User: The target is a Rieske (2Fe-2S) protein from Litorimonas: MGQSFIKAVAFDDLVDRKSACMKLNDWPVLLIYSNEKVFALMNMCSHQNSELEGGRIRRGTIMCPLHGARFKLENGENIGGQYPPVKTFNSRIEDGWVEVEIPDEAYVAEIASASGF

The starting minibinder is: DEEREQYAIEYFTNYLLGMIEAGEEYMAENGGKVTKAQRKDLMEDAEDFMADMKKYSGGMSVEEYIKLLSKKSPKFKKAFMEYLRLMRIIFLNQ

A model of the two together, with the target as the first chain:
């Protein structure tokens, strides 16, 4: 399965807003501008799949607003190692746009819970 | 209710563990001490923690709320006691 860069948001807009969330090929994506870098994470905490949007940014981490778990912006790893990492995406700035490398296969919400009943 | 208490216990316990790890990492970087900027970061994080506690306390004082969570969760109590121990080292024992 391949991946493709998809145009997400104007870079200047992300810099002004500090964050943006959207669906790209149905993947829930959270973009963060922090420390003069763009980070792209799945907008889903690895614990119970709650949204990371609105989480406090500190020390290069985002804190889950529901569970208080912190994840590194750079690689999605949980501080303390108690929870699985959050998926991250590669991003780039191309012609004034932030682009995100997204799987060609569309995101499908966890079917495993339905199939594993 | 009990479900809300479990979310709050989890939220504040994880918050404490993150602050403990940050303080320990700062001390490891500096041979057992923290810089002025790192102290400021730890204090700002603690202020955010206390503000969240006040928001979630349902009208209790923060001290009363900490006692409640400590009674309900040994894991929270252990994390809070460890956090206090670490903050004493960083801020009081030079």
């Amino acid at each position: 399965m391949g991946q493709s860069f998809i145009k997400a948001v104007a870079f200047d807009d992300l810099v002004d807003r500090k964050s943006a969330c959207m669906k790209l090929n149905d993947w829930p994506v959270l973009l963060i501008y922090s420390n003069e870098k763009v980070f792209a994470l799945m907008n889903m905490c690895s614990h119970q799949n709650s949204e990371l949007e609105g989480g406090r940014i500190r020390r290069g981490t985002i804190m889950c607003p529901l569970h208080g778990a912190r994840f590194k912006l750079e690689n999605g790893e949980n501080i303390g190692g108690q929870y699985p990492p959050v998926k991250t995406f590669n991003s780039r700035i191309e012609d004034g746009w932030v682009e995100v490398e997204i799987p060609d296969e569309a995101y499908v919400a966890e079917i495993a819970s339905a199939s594993g009943f | 209710d009990e479900e809300r208490e479990q979310y709050a216990i989890e939220y504040f316990t994880n918050y404490l563990l993150g602050m403990i790890e940050a303080g320990e990492e700062y001390m490891a970087e500096n041979g057992g001490k923290v810089t002025k900027a790192q102290r400021k970061d730890l204090m700002e994080d603690a202020e955010d923690f206390m503000a969240d506690m006040k928001k979630y306390s349902g009208g209790m004082s923060v001290e009363e709320y900490i006692k409640l969570l400590s009674k309900k969760s040994p894991k929270f109590k252990k994390a809070f006691m460890e956090y206090l121990r670490l903050m004493r080292i960083i801020f009081l024992n030079q």

All structures and binding outcomes here are computed predictions, not measurements.

Is the binder variant with Y15F and D52E predicted to bind worse than the starting design?

Reply: Yes, far worse. On binder helix 1, F15 still touches target M63 but lacks the hydroxyl that hydrogen-bonds to target R56. On helix 2, E52 keeps the salt bridge to R56. Binder Y11 also loses contact with target P65. Either replacement could be responsible, and the starting design remains the current lead.

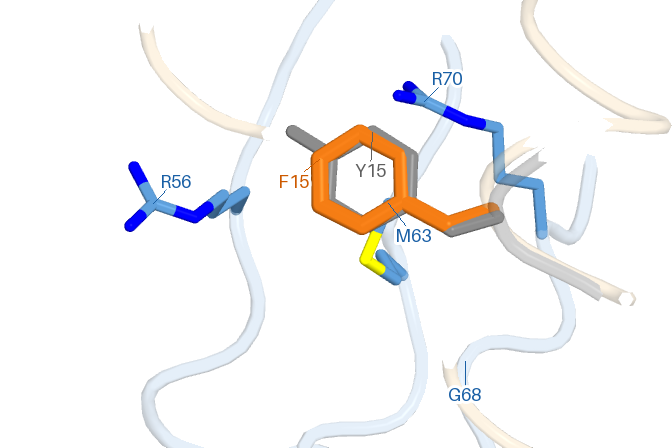
Y15F near target R56 and M63, with the old side chain gray, the new one orange and target residues blue. Dashes in these pictures mark polar contacts in a single prediction; the discussion ignores those that don't recur across predictions.

User: What is the expected affinity change for A22V with D45E?

Reply: A large decrease. V22 on helix 1 meets target R59 as alanine does. E45 on helix 2 keeps salt bridges to target R59 and R70 but loses the one to R58, and binder D48 loses its bridge to target R56. A longer acid may fit these arginines poorly, though V22 could contribute.

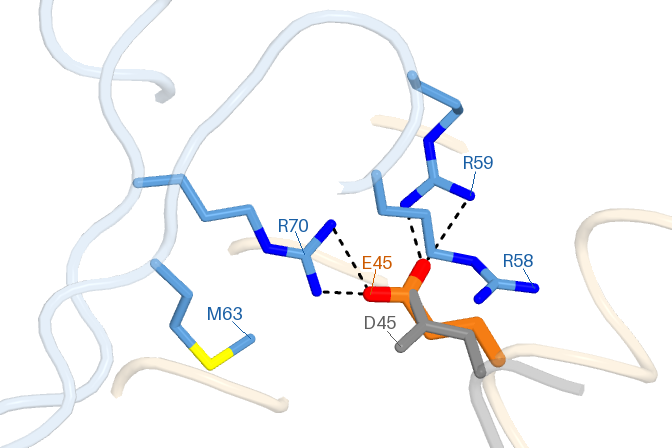
D45E among target R58, R59 and R70.

User: Would N14D with E21D help or hurt the modelled interaction?

Reply: Hurt, badly. These helix 1 positions lose their hydrogen bonds to the target backbone, at H67 and G80 respectively. Aspartate lacks asparagine's hydrogen-bond donor, which plausibly explains the first loss.

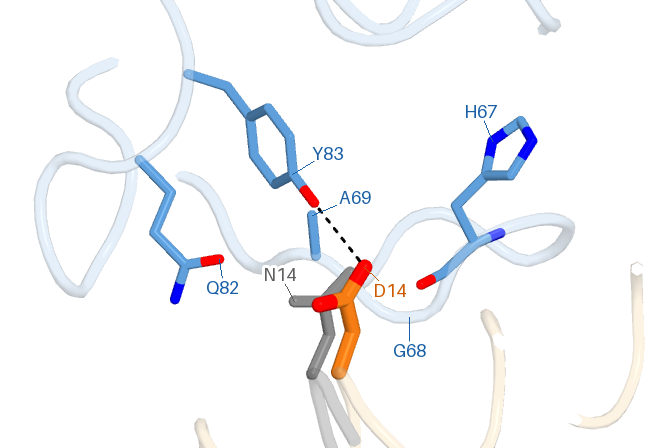
N14D beside target H67, G68 and Y83.

User: Would G18N with A46L make predicted binding worse or better?

Reply: Worse. On helix 1, glycine only grazes the target, whereas N18 bonds to the backbone of target G68 and rests against R70. However, binder N14 and E21 lose hydrogen bonds to target Y83 and G80, so the added side chain may displace its neighbours. Position 46 on helix 2 makes no lasting contact either way.

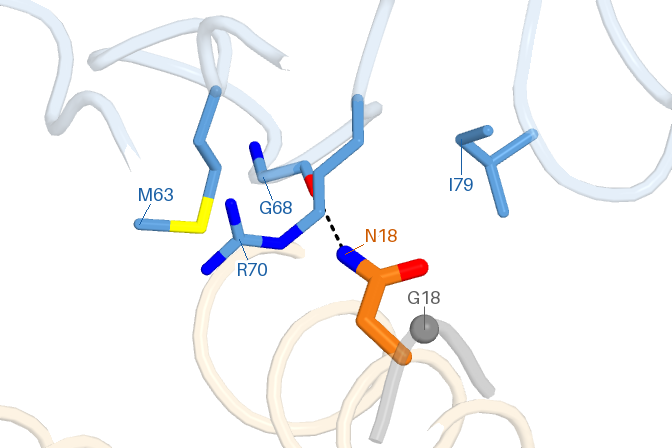
G18N near target G68 and R70.

User: Consider Y15F with Y26F. Does the pair raise, lower or preserve predicted binding?

Reply: It raises it, and this variant becomes the current lead. F15 keeps target M63 and gives up the hydrogen bond to R56, which binder Y11 now supplies. Further along helix 1, F26 settles against target R59, which the tyrosine only brushes, and binder D41 engages target R58 more closely. Y15F also appears in the first trial, so the accompanying replacement seems to decide the result.

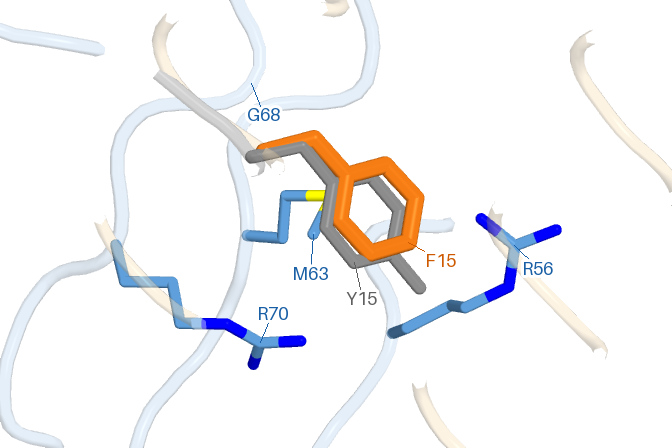
Y15F beside target R56 and M63.

User: Is E10R with D45F expected to bind better or worse than the current lead?

Reply: Far worse, with no reliable bound structure. In the current lead, E10 on helix 1 hydrogen-bonds to target H47 and Y83, while D45 pairs with target R58, R59 and R70. Removing acids and adding a positive charge probably suits this arginine-rich surface poorly.

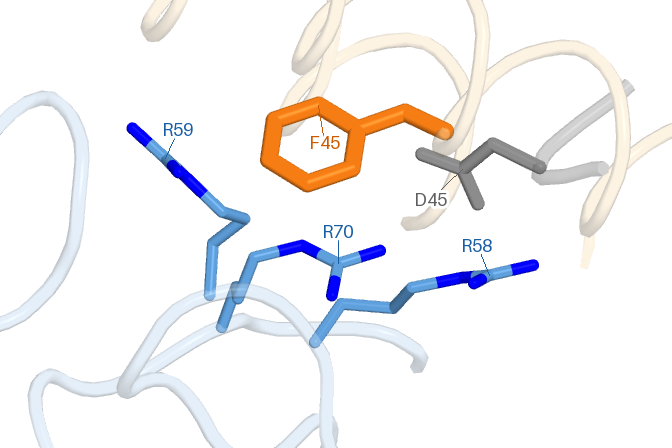
D45F with target R58, R59 and R70.

User: Is F26I with E44Q predicted to bind worse than the current lead?

Reply: Yes, much worse. I26 loses the ring's contact with target R59. On helix 2, neutral Q44 still touches target R58 but cannot form glutamate's salt bridge. Binder Y11 also loses its bond to target R56, and any of these losses could matter.

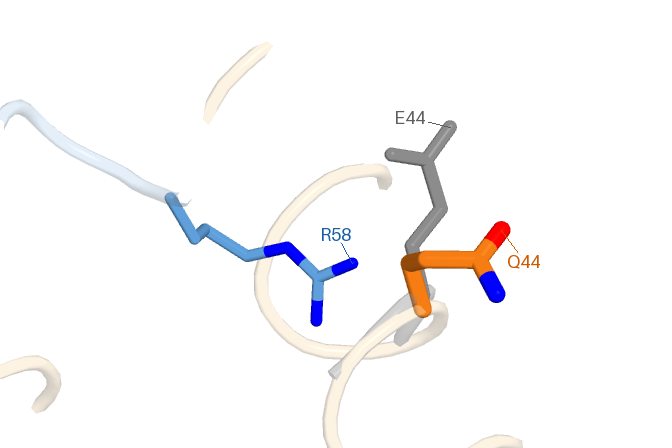
E44Q beside target R58.

User: What affinity change is expected for E10D with E21D?

Reply: None to speak of, so the current lead stays. The shorter D10 drops the hydrogen bonds to target H47 and Y83 and hardly reaches H67, suggesting these contacts are dispensable. D21 still lies against target I79. Its tolerance here points toward N14D as the likelier problem in the third trial.

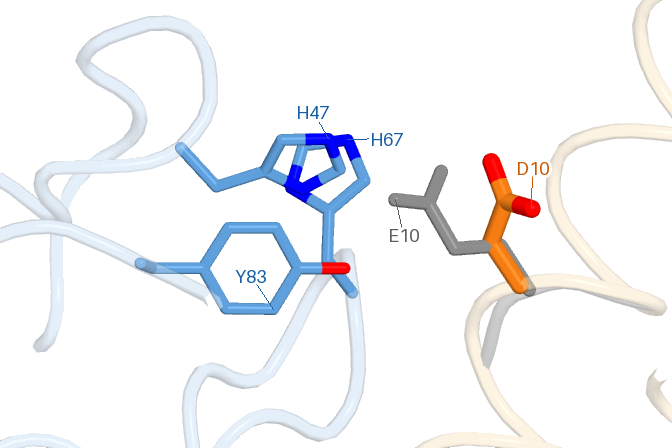
E10D near target H47, H67 and Y83.

User: Would D45Y with D52R help or hurt predicted binding?

Reply: Hurt, severely, and the binder cannot be placed with confidence. Both aspartates form salt bridges in the current lead. Tyrosine cannot balance the charge of target R58, R59 and R70, and binder R52 would presumably repel target R56.

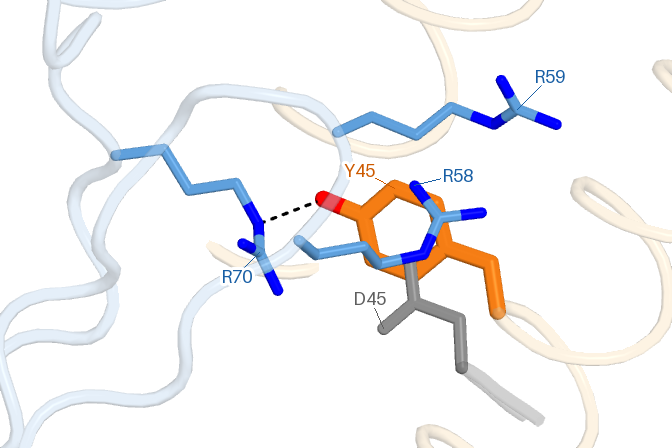
D45Y with target R58, R59 and R70.

User: Would D48N with K75E make modelled binding worse or better?

Reply: Far worse. On helix 2, N48 trades salt bridges to target R56 and R58 for a hydrogen bond to R56, and binder Y11 and N14 lose hydrogen bonds too. On helix 4, E75 loses only a glancing contact with target Q82. The missing charge at 48 seems the likelier cause, though it is not tested alone.

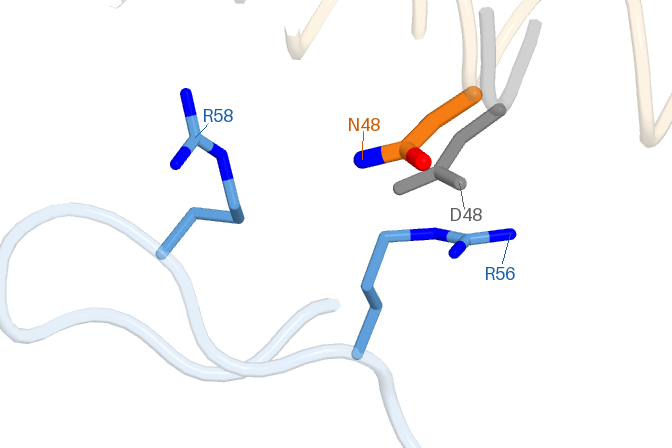
D48N beside target R56 and R58.

User: Consider Y11E with D41E. Does expected affinity rise, fall or hold?

Reply: It falls sharply, and no dependable complex emerges. The Y11 ring on helix 1 covers target M63, P65, H67 and G68, a role glutamate is unlikely to fill. E41 on helix 2 retains the charge that pairs with target R58 and R59, but its extra length may alter the fit.

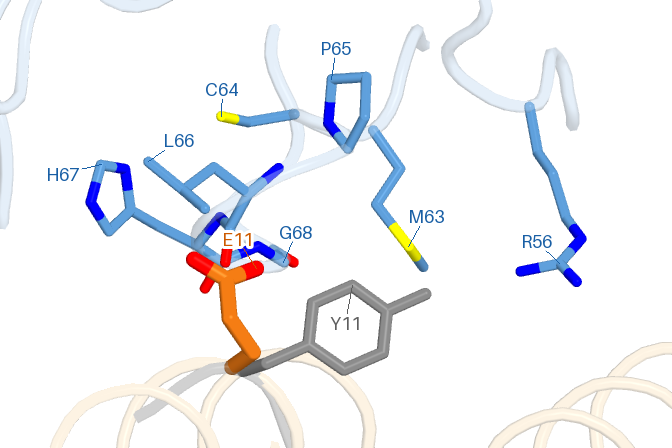
Y11E laid onto the earlier design's pose, near target M63, P65, H67 and G68.

User: Is N14K with D45W predicted to bind better or worse than the current lead?

Reply: Far worse, with the binding geometry left uncertain. Lysine is probably too long to reproduce N14's bonds to target H67 and Y83, while tryptophan puts uncharged bulk where D45 meets the target's arginines.

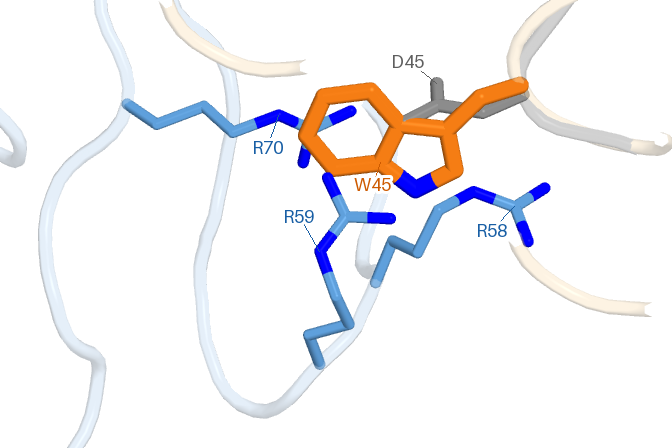
D45W laid onto the earlier design's pose, near target R58, R59 and R70.

User: Is predicted binding worse with E10R and D52E?

Reply: Yes, by a wide margin. R10 still touches target H67 but loses the bonds to H47 and Y83. E52 keeps the salt bridge and now presses against target R56, while binder Y11 loses its bond to that arginine. Since E10D sheds the same bonds without apparent cost, the added positive charge or the longer acid at 52 is more suspect.

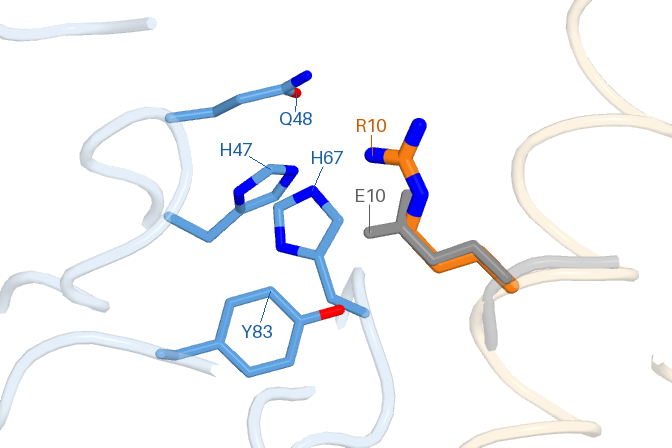
E10R near target H47, H67 and Y83.

User: What is the expected affinity change for F15W with K75P?

Reply: A decrease. W15 keeps target M63 and also reaches R56, perhaps crowding out binder Y11's hydrogen bond, which disappears. P75 loses the faint contact with target Q82, and proline may also disturb helix 4.

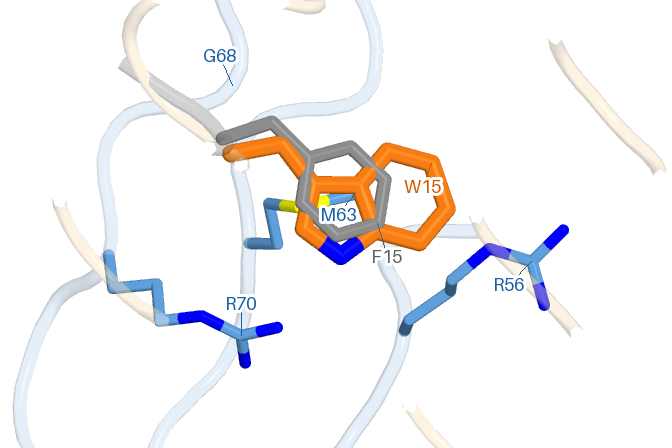
F15W beside target R56 and M63.

User: Would L17I with M27L help or hurt the computed interaction?

Reply: Help, and both helix 1 replacements join the current lead. Unlike leucine, I17 skims target I79, G80 and Q82, while position 27 has no stable contact before or after. Binder N14 gains packing against target Y83, and binder E21 against target G80. The helix may sit more snugly, but neither replacement can be credited alone.

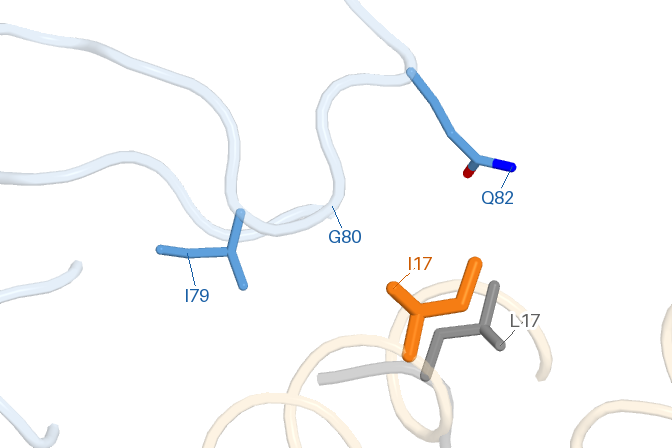
L17I near target I79, G80 and Q82.

User: Would Y11S with D48W make predicted binding worse or better?

Reply: Far worse, without a trustworthy bound arrangement. Serine is probably too small to cover Y11's patch around target M63 and P65, and tryptophan cannot replace D48's salt bridges to target R56 and R58.

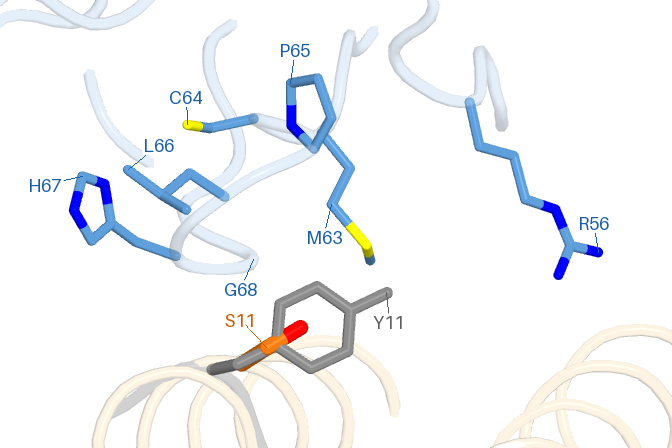
Y11S laid onto the earlier design's pose, near target R56, M63, P65 and H67.

User: Consider S57G with L68Y. Does the pair raise, lower or preserve expected binding?

Reply: It preserves it, and the current lead is unchanged. Binder positions 57 on helix 2 and 68 on helix 3 make no persistent target contact in either form, consistent with so little effect.

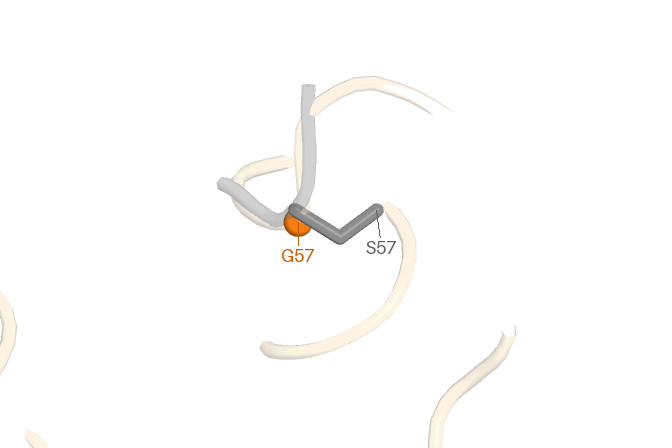
S57G, with no target residue close enough to be drawn.

User: Which design is best overall, and what does this target want from a binder?

Reply: The best carries Y15F, L17I, Y26F and M27L. It is predicted to bind far better than the start, with a confidently modelled interface: DEEREQYAIEYFTNFLIGMIEAGEEFLAENGGKVTKAQRKDLMEDAEDFMADMKKYSGGMSVEEYIKLLSKKSPKFKKAFMEYLRLMRIIFLNQ

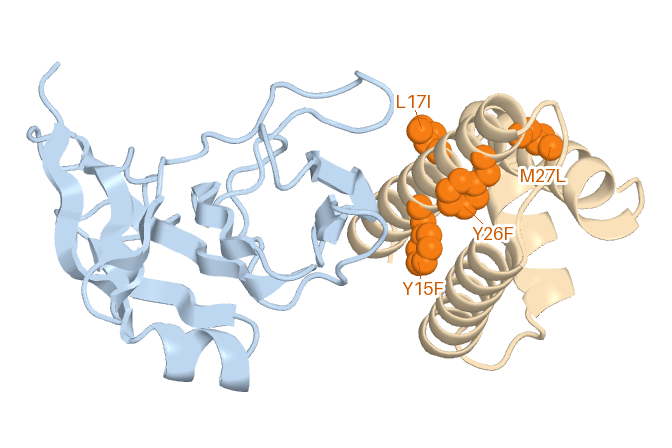
The final complex, with the target pale blue, the binder pale orange and side chains that differ from the start as orange spheres.

The predictions favor an acidic face on binder helix 2, where D41, E44, D45, D48 and D52 meet target R56, R58, R59 and R70. Length appears to matter as well as charge, since every variant lengthening one of these aspartates to glutamate fares far worse.

On helix 1, they favor Y11 for its ring against target M63, P65, H67 and G68 and its hydroxyl toward R56, and the N14 amide for bonding to target H67 and Y83. Phenylalanines at 15 and 26 cover target M63 and R59, with aliphatic I17 and L27 possibly helping indirectly. Binder positions 10 and 21 tolerate shorter acids.

The predictions argue against neutral, bulky or positive residues in the acidic face, against losing the Y11 ring or N14 amide, and more mildly against enlarging binder G18 or F15. Because the replacements come in pairs, each single-position preference remains an inference.